# Minibinder variants against a thioredoxin-like protein

The target is a thioredoxin-like fold domain-containing protein from Pseudomonadota.

Target sequence: MYHMPGQTLAKTVAAAALSTTVLWCGMAQAAELVMFEQAGCVYCQRWERDVGALYEKTDEAKALPLRRVDIQQQKMSGIALASPVRFTPTFIVVDNGREIGRITGYSNDNAFWGLLDALAAKLQTAARELNRI

Starting binder sequence: QPSYATYAKRLLKMFEDYLELIAAGASPEEKEDQKKLTEQFYLLFKRDYPDNKYDWIWDFLQSQ

Structure prediction before any mutation:
């Protein structure tokens, strides 16, 4: 019995499709917030005091885990950036390795959270969660 | 996308923060940073709600 004609082939195709999807889901990992920073950046330090120290405890961080990248290493970040990052801090909302939006600079935590929440709400994942109600 | 009301409330708070920096005599750099971030937020709001009632905030920021 290589009598596994349509059934075995269908199961194999389904398993192969799921395996392929897992590989692509692995490459399309959870969305993230990428902070481009550099040593001596005063506004990066202000962000760290106001936001960064508590970021991992927030609901935003659960949806957008933080990754810090030195601005000089942006080509090594693995992100399809919409444009080069020229200023620090710059925060990129990333989904599936692609830039969804960015926040250039830092003033205060209210501005940061407002911009981040607006960009996060545009994520396919955030929209799906809103639509589940 | 955030609701119209959510966008409006946050934009107004960011604009209030900007006006407070002006009133406090904050450095030009601090005022410029808040101004630019407020502009960026407005542009997100304008994209999602092109007919919003807050073009006057944008106009004020451009006059600075």
């Amino acid at each position: 019995m290589y009598h596994m004609p349509g059934q075995t082939l269908a199961k194999t195709v389904a398993a192969a499709a799921l395996s392929t999807t897992v590989l692509w889901c692995g490459m399309a990992q959870a969305a993230e917030l990428v902070m481009f920073e550099q040593a001596g950046c005063v506004y990066c330090q202000r962000w760290e005091r106001d936001v960064g120290a508590l970021y991992e405890k927030t609901d935003e961080a659960k949806a957008l885990p933080l990754r810090r990248v030195d601005i000089q290493q942006q080509k090594m970040s693995g992100i399809a950036l919409a444009s080069p990052v020229r200023f620090t801090p710059t925060f990129i909302v990333v989904d599936n390795g692609r830039e969804i939006g960015r926040i250039t600079g830092y003033s205060n935590d209210n501005a940061f959270w407002g911009l981040l929440d607006a960009l996060a709400a545009k994520l396919q994942t955030a929209a799906r969660e809103l639509n589940r109600i | 996308q955030p609701s119209y009301a959510t966008y409006a409330k946050r934009l107004l708070k960011m604009f209030e923060d900007y006006l407070e920096l002006i009133a406090a005599g904050a450095s030009p750099e601090e005022k410029e940073d808040q101004k630019k971030l407020t502009e960026q937020f407005y542009l997100l709001f304008k994209r999602d709600y092109p007919d919003n009632k807050y073009d006057w905030i944008w106009d004020f920021l451009q006059s600075q």

All structures and binding effects described here, however believable, are computed rather than measured.

## The binder's second and third helices

Q: What happens on changing arginine 47 to glutamate in the binder's second helix?

A: The variant ranks far higher. Arg47 lies against target Lys122, putting like charges side by side, whereas Glu47 forms a salt bridge with that lysine. Turning repulsion into attraction probably explains the gain. This variant becomes the parent sequence, the best design so far, on which later variants are built and against which they are judged.

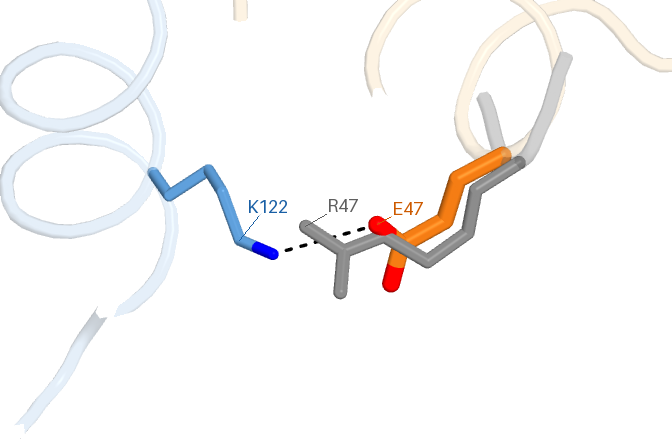
Arginine 47 to glutamate beside target Lys122, with the old side chain gray, the new one orange and the target blue. Only one of the repeated predictions is pictured each time, with dashes for its possible hydrogen bonds; only those that persist from model to model count as bonds in the text.

Q: How does the binder fare with glutamate 29 to arginine and leucine 37 to proline, both in its second helix?

A: It ranks far lower, and the parent sequence stays. Glu29 originally rests against target Tyr43, and Leu37 nestles among target Gly105, Tyr106, Ser107, Ala111 and Leu115. The variant cannot be placed reliably on the target. Proline may distort the helix, since it cannot donate a backbone hydrogen bond, but the charge reversal could also contribute.

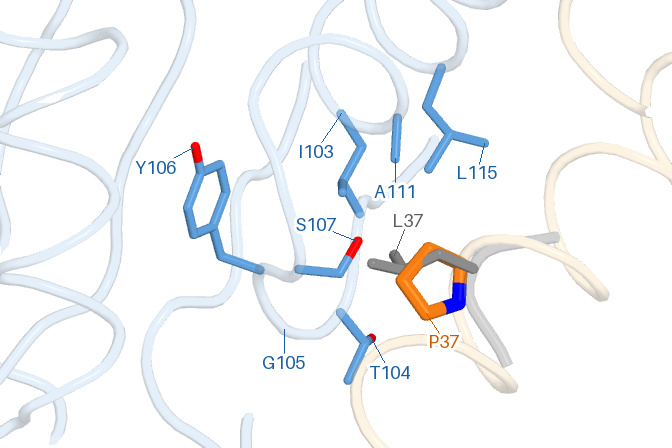
Leucine 37 to proline, with target Ile103 through Ser107, Ala111 and Leu115.

Q: What does glutamine 62 to arginine do in the binder's third helix?

A: The ranking is about the same, and the substitution is not kept. Neither side chain touches the target consistently, so the added charge probably has little to act on. Elsewhere, binder Leu37 loses contact with target Gly105 at no apparent cost.

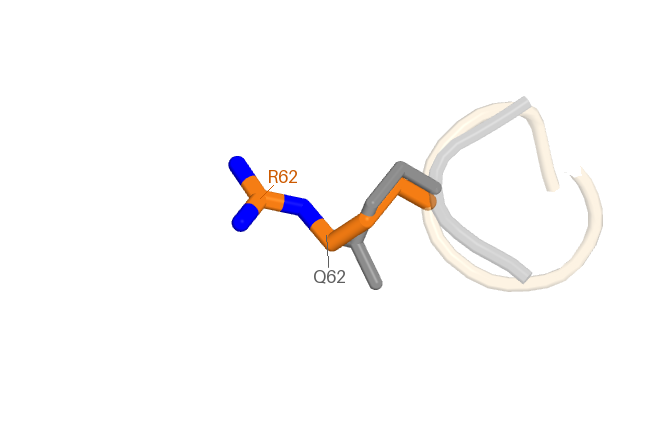
Glutamine 62 to arginine, with no target residue near enough to draw.

Q: What follows from changing lysine 36 to asparagine in the binder's second helix?

A: This is a predicted gain, and Asn36 joins the parent sequence. Neither residue has a lasting target contact. Nearby, binder Gln40 leaves target Leu115, settles against Thr104 and moves its hydrogen bond from the backbone of Arg102 to that of Thr104. The benefit may be indirect, though the contacts do not show how it arises.

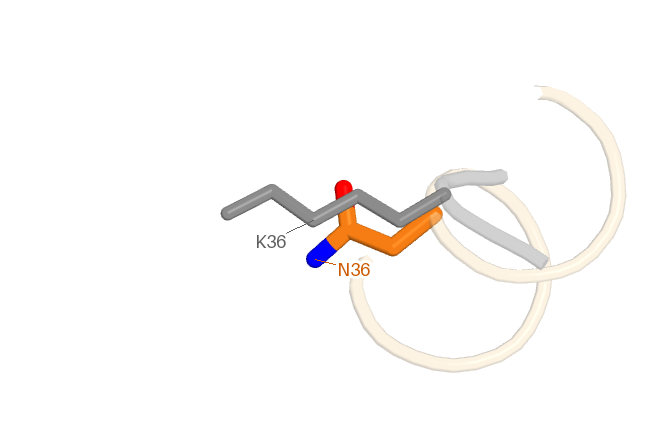
Lysine 36 to asparagine, with no target residue within drawing distance.

## The binder's first helix

Q: What is the effect of arginine 10 to isoleucine in this helix?

A: The variant ranks worse, so Arg10 stays. The arginine lies against target Gly114 and Asp117 and forms a salt bridge with the aspartate. Isoleucine retains only the Gly114 contact, which suggests that nonpolar packing cannot make up for the missing charge pair.

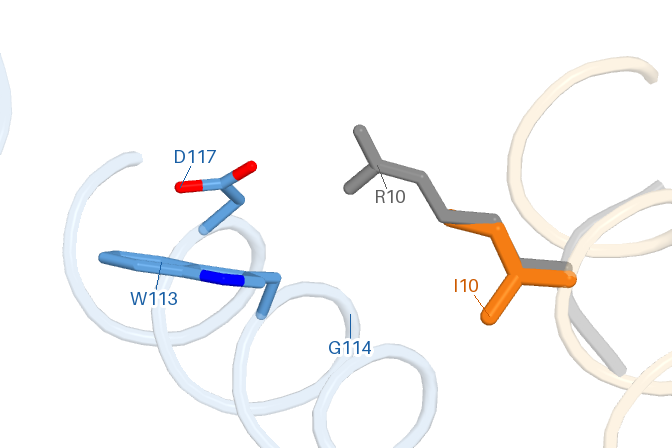
Arginine 10 to isoleucine, near target Trp113, Gly114 and Asp117.

Q: Further along the same helix, how does aspartate 17 to alanine fare?

A: It brings a large predicted loss and is dropped. Asp17 hydrogen-bonds to target Asn108, while alanine's methyl group finds no steady partner. Binder Gln34 and Leu37 also lose packing against target Ser107 and Gly105, respectively, although binder Gln1 gains a backbone hydrogen bond with target Ala121. A polar partner for Asn108 probably helps seat the binder on this target loop.

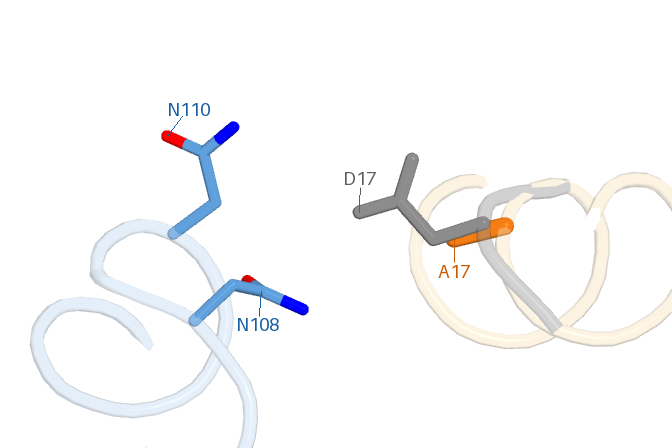
Aspartate 17 to alanine, near target Asn108 and Asn110.

## Around target Tyr43 and the helix carrying Lys122

Q: What comes of pairing aspartate 33 to isoleucine with aspartate 48 to glutamate in the binder's second helix?

A: The pair ranks higher, and both substitutions enter the parent sequence. Asp33 hydrogen-bonds to target Tyr43, whereas Ile33 fits against Tyr43, Tyr106 and Ser107. Position 48 has no stable contact in either form. Elsewhere, binder Gln1 meets target Ala121, while binder Pro2, Arg10 and Leu37 lose touch with target Ala118, Gly114 and Ala111, respectively. Nonpolar packing against the tyrosines is a plausible cause of the gain, but neither substitution is tested alone.

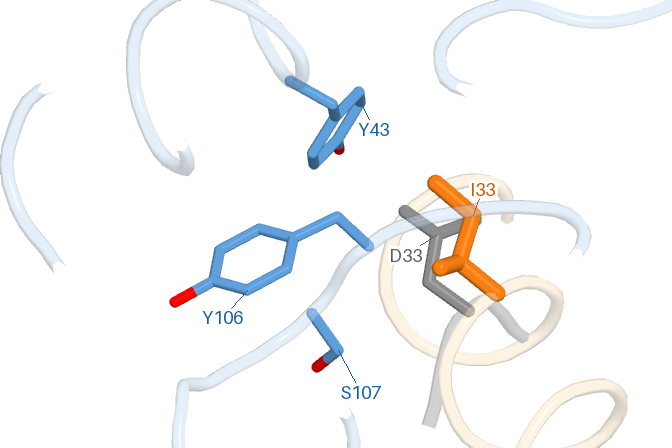
Aspartate 33 to isoleucine, with target Tyr43, Tyr106 and Ser107.

Q: How about glutamine 1 to threonine in the binder's opening loop, together with glutamate 47 to aspartate in its second helix?

A: The result is roughly level, and neither is kept. Thr1 touches target Ala121 as glutamine does, and Asp47 preserves the salt bridge to target Lys122. Negative charge seems to matter more than side-chain length at position 47.

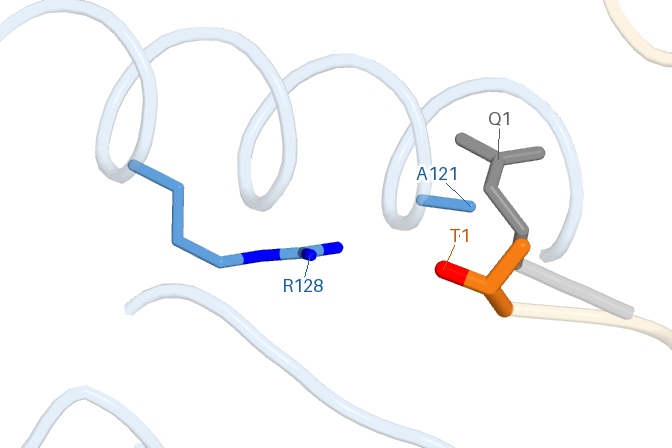
Glutamine 1 to threonine near target Ala121 and Arg128, with the old binder overlaid on the new pose.

Q: What does lysine 13 to methionine do in the binder's first helix?

A: The ranking hardly moves, and Lys13 remains. Both side chains only graze target Asn110, so the charge here probably contributes little to the interface.

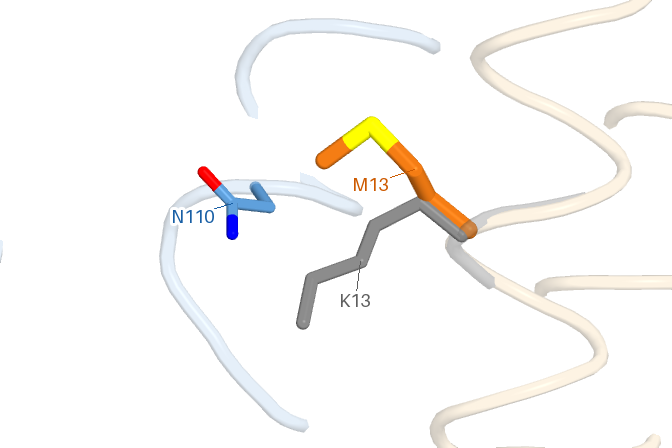
Lysine 13 to methionine, beside target Asn110.

## The target's strand and loop from Arg102 to Ser107

Q: How does leucine 37 to glutamine fare in the middle of the binder's second helix?

A: It ranks about even with the parent sequence and is not adopted. Leu37 lies against target Gly105, Tyr106, Ser107 and Leu115. Gln37 keeps the Leu115 contact and hydrogen-bonds to the backbone of Thr104 and Gly105. Binder Gln40 loses its hold on Thr104, while binder Glu29 gains a hydrogen bond to target Tyr43 and contact with Phe87. The new interactions may roughly offset those lost.

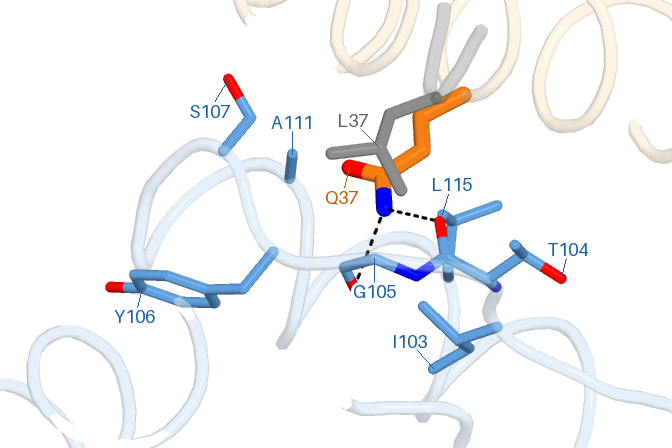
Leucine 37 to glutamine, among target residues including Thr104, Gly105 and Leu115.

Q: And what of leucine 37 to histidine?

A: The ranking is again essentially unchanged, so leucine stays. His37 gives up leucine's contacts with target Gly105 and Ser107, sits against Ile103, Tyr106 and Leu115, and hydrogen-bonds to the Thr104 backbone. Binder Gln40 again lets go of Thr104. This site appears to accept a polar side chain that can both pack and reach the target's backbone.

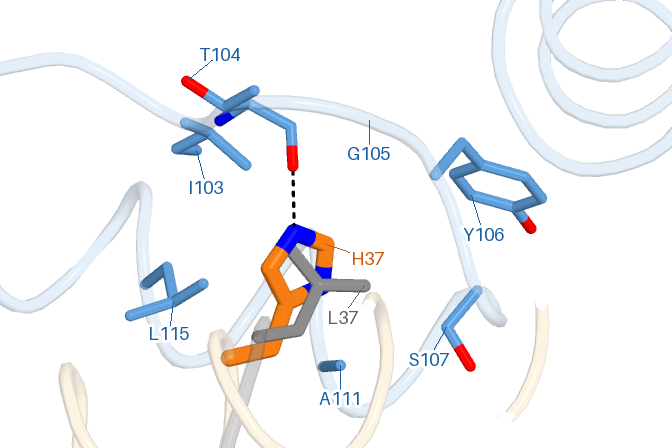
Leucine 37 to histidine, among target residues including Ile103, Thr104, Tyr106 and Leu115.

Q: A turn further along the binder's helix, what is the effect of glutamine 40 to glutamate?

A: There is no clear predicted gain or loss, and Gln40 is retained. Both residues lie against target Thr104 and hydrogen-bond to its backbone. Glutamate also bonds to the threonine's side chain, but the cost of drawing a charged group out of water may cancel that benefit.

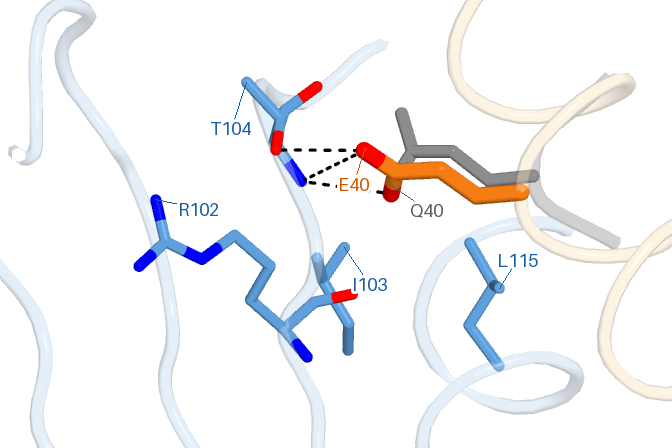
Glutamine 40 to glutamate, with target Arg102, Ile103, Thr104 and Leu115.

Q: What happens with isoleucine 33 to valine in the same helix?

A: The variant ranks much like the parent sequence, which keeps Ile33. Valine is smaller but still reaches target Tyr43, Tyr106 and Ser107, so either branched nonpolar side chain seems sufficient for this patch.

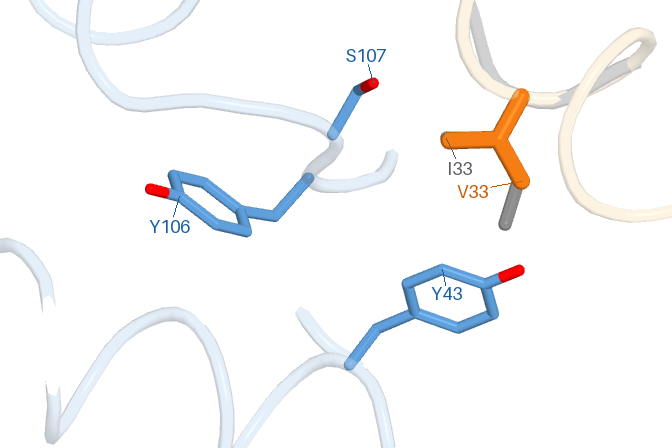
Isoleucine 33 to valine, with target Tyr43, Tyr106 and Ser107.

Q: What results from combining leucine 37 to phenylalanine with phenylalanine 41 to lysine, a turn apart on the binder?

A: The predicted loss is large, and both are discarded. In the parent sequence, Leu37 covers the target loop and Leu115, while Phe41 rests on target Gly114 and Leu115. The variant has no trustworthy modelled arrangement, so its contacts are unknown. A bulky ring might crowd the loop, or lysine might bring charge onto a nonpolar surface, and these possibilities cannot be separated here.

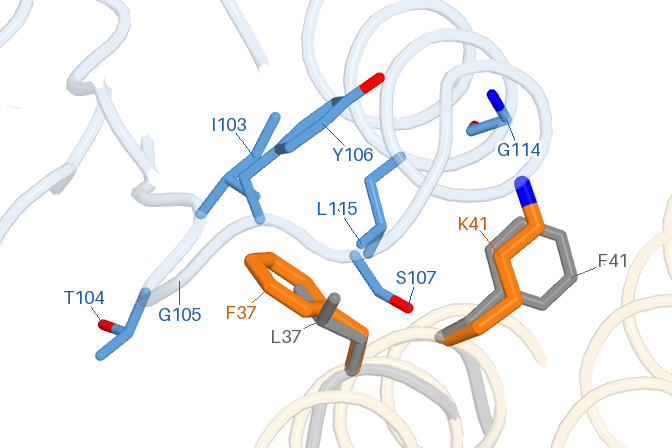
Leucine 37 to phenylalanine and phenylalanine 41 to lysine, overlaid on the earlier design's pose near target Ile103 through Ser107, Gly114 and Leu115.

## Contacts across the binder's first and second helices

Q: How does the binder respond to methionine 14 to tyrosine in its first helix, plus glutamate 29 to isoleucine in its second?

A: Its ranking holds about steady, and the pair is not carried forward. Tyr14 keeps methionine's contact with target Ala111, leans on Asn110 and hydrogen-bonds to that residue's backbone. Ile29 only brushes target Tyr43, where Glu29 packs. Meanwhile, target Asn108 switches its hydrogen bond from binder Asp17 to binder Gln34, which may explain why losing the Asp17 bond is tolerated here.

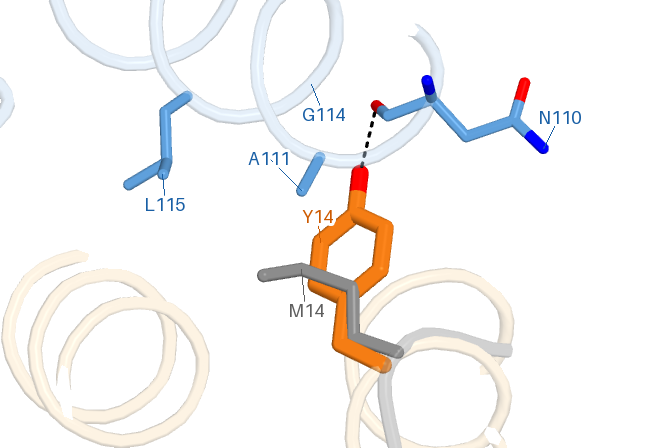
Methionine 14 to tyrosine, with target Asn110, Ala111, Gly114 and Leu115.

Q: What about glutamine 1 to methionine at the binder's tip, along with isoleucine 33 to methionine in its second helix?

A: The outcome is close to a tie, leaving the parent sequence in place. Met1 maintains the contact with target Ala121. Met33 covers the same target residues as isoleucine and extends to Gly105, while binder Gln34 loses its packing against target Ser107. The tyrosine patch seems to accommodate several nonpolar shapes.

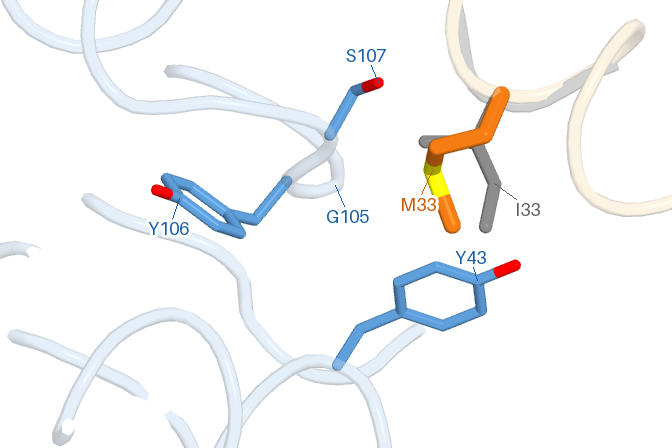
Isoleucine 33 to methionine, with target Tyr43, Gly105, Tyr106 and Ser107.

Q: How do glutamate 29 to valine and leucine 37 to threonine fare together in the binder's second helix?

A: They rank lower and are not kept. Val29 still meets target Tyr43, but Thr37 touches only target Ala111, giving up leucine's contacts with the loop and Leu115. Threonine may be too short to span this site, though an effect of the valine cannot be excluded.

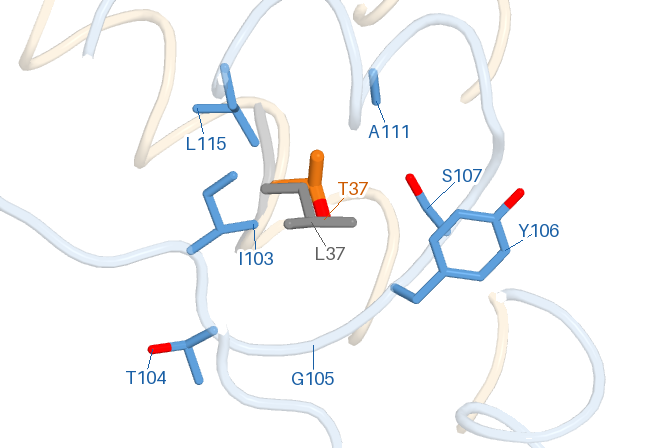
Leucine 37 to threonine, with target Ile103 through Ser107, Ala111 and Leu115.

## The whole interface

The best design carries aspartate 33 to isoleucine, lysine 36 to asparagine, arginine 47 to glutamate and aspartate 48 to glutamate. It ranks far higher than the start, and its interface is predicted with confidence.

Final binder sequence: QPSYATYAKRLLKMFEDYLELIAAGASPEEKEIQKNLTEQFYLLFKEEYPDNKYDWIWDFLQSQ

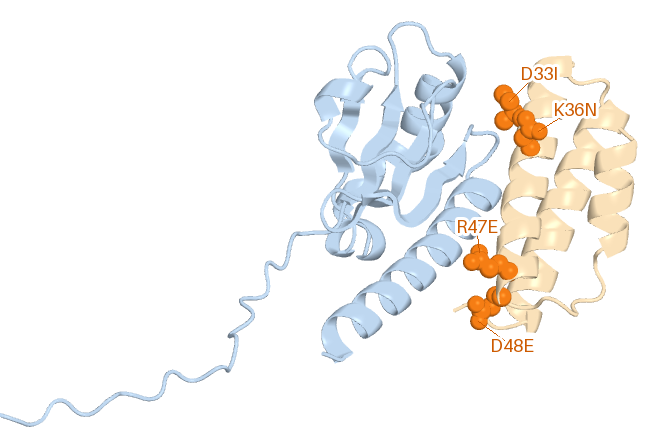
The final complex, with the target pale blue, the binder pale orange and side chains that differ from the start as orange spheres.

The predictions favor a binder that complements the charges on the target helix: an acidic residue at position 47 facing Lys122, and arginine at position 10 facing Asp117. They also favor a hydrogen-bond partner for target Asn108, supplied here by Asp17, and accept glutamine or glutamate at binder position 40 against target Thr104.

For packing, they favor a nonpolar side chain at binder position 33 against target Tyr43 and Tyr106, with isoleucine, valine and methionine faring similarly. Position 37 appears to need enough reach to meet both the target loop and Leu115, as leucine, glutamine and histidine do. Binder Met14, Phe41 and Leu44 cover the target helix's nonpolar face, while Glu30 pairs with target Arg46 and Gln34 with target Ser107, though none of these is tested alone.

The predictions argue against positive charge at binder position 47 and against replacing Arg10 or Asp17 with nonpolar residues. On the less certain evidence of paired substitutions, they also disfavor proline, threonine or phenylalanine at position 37 and lysine at position 41.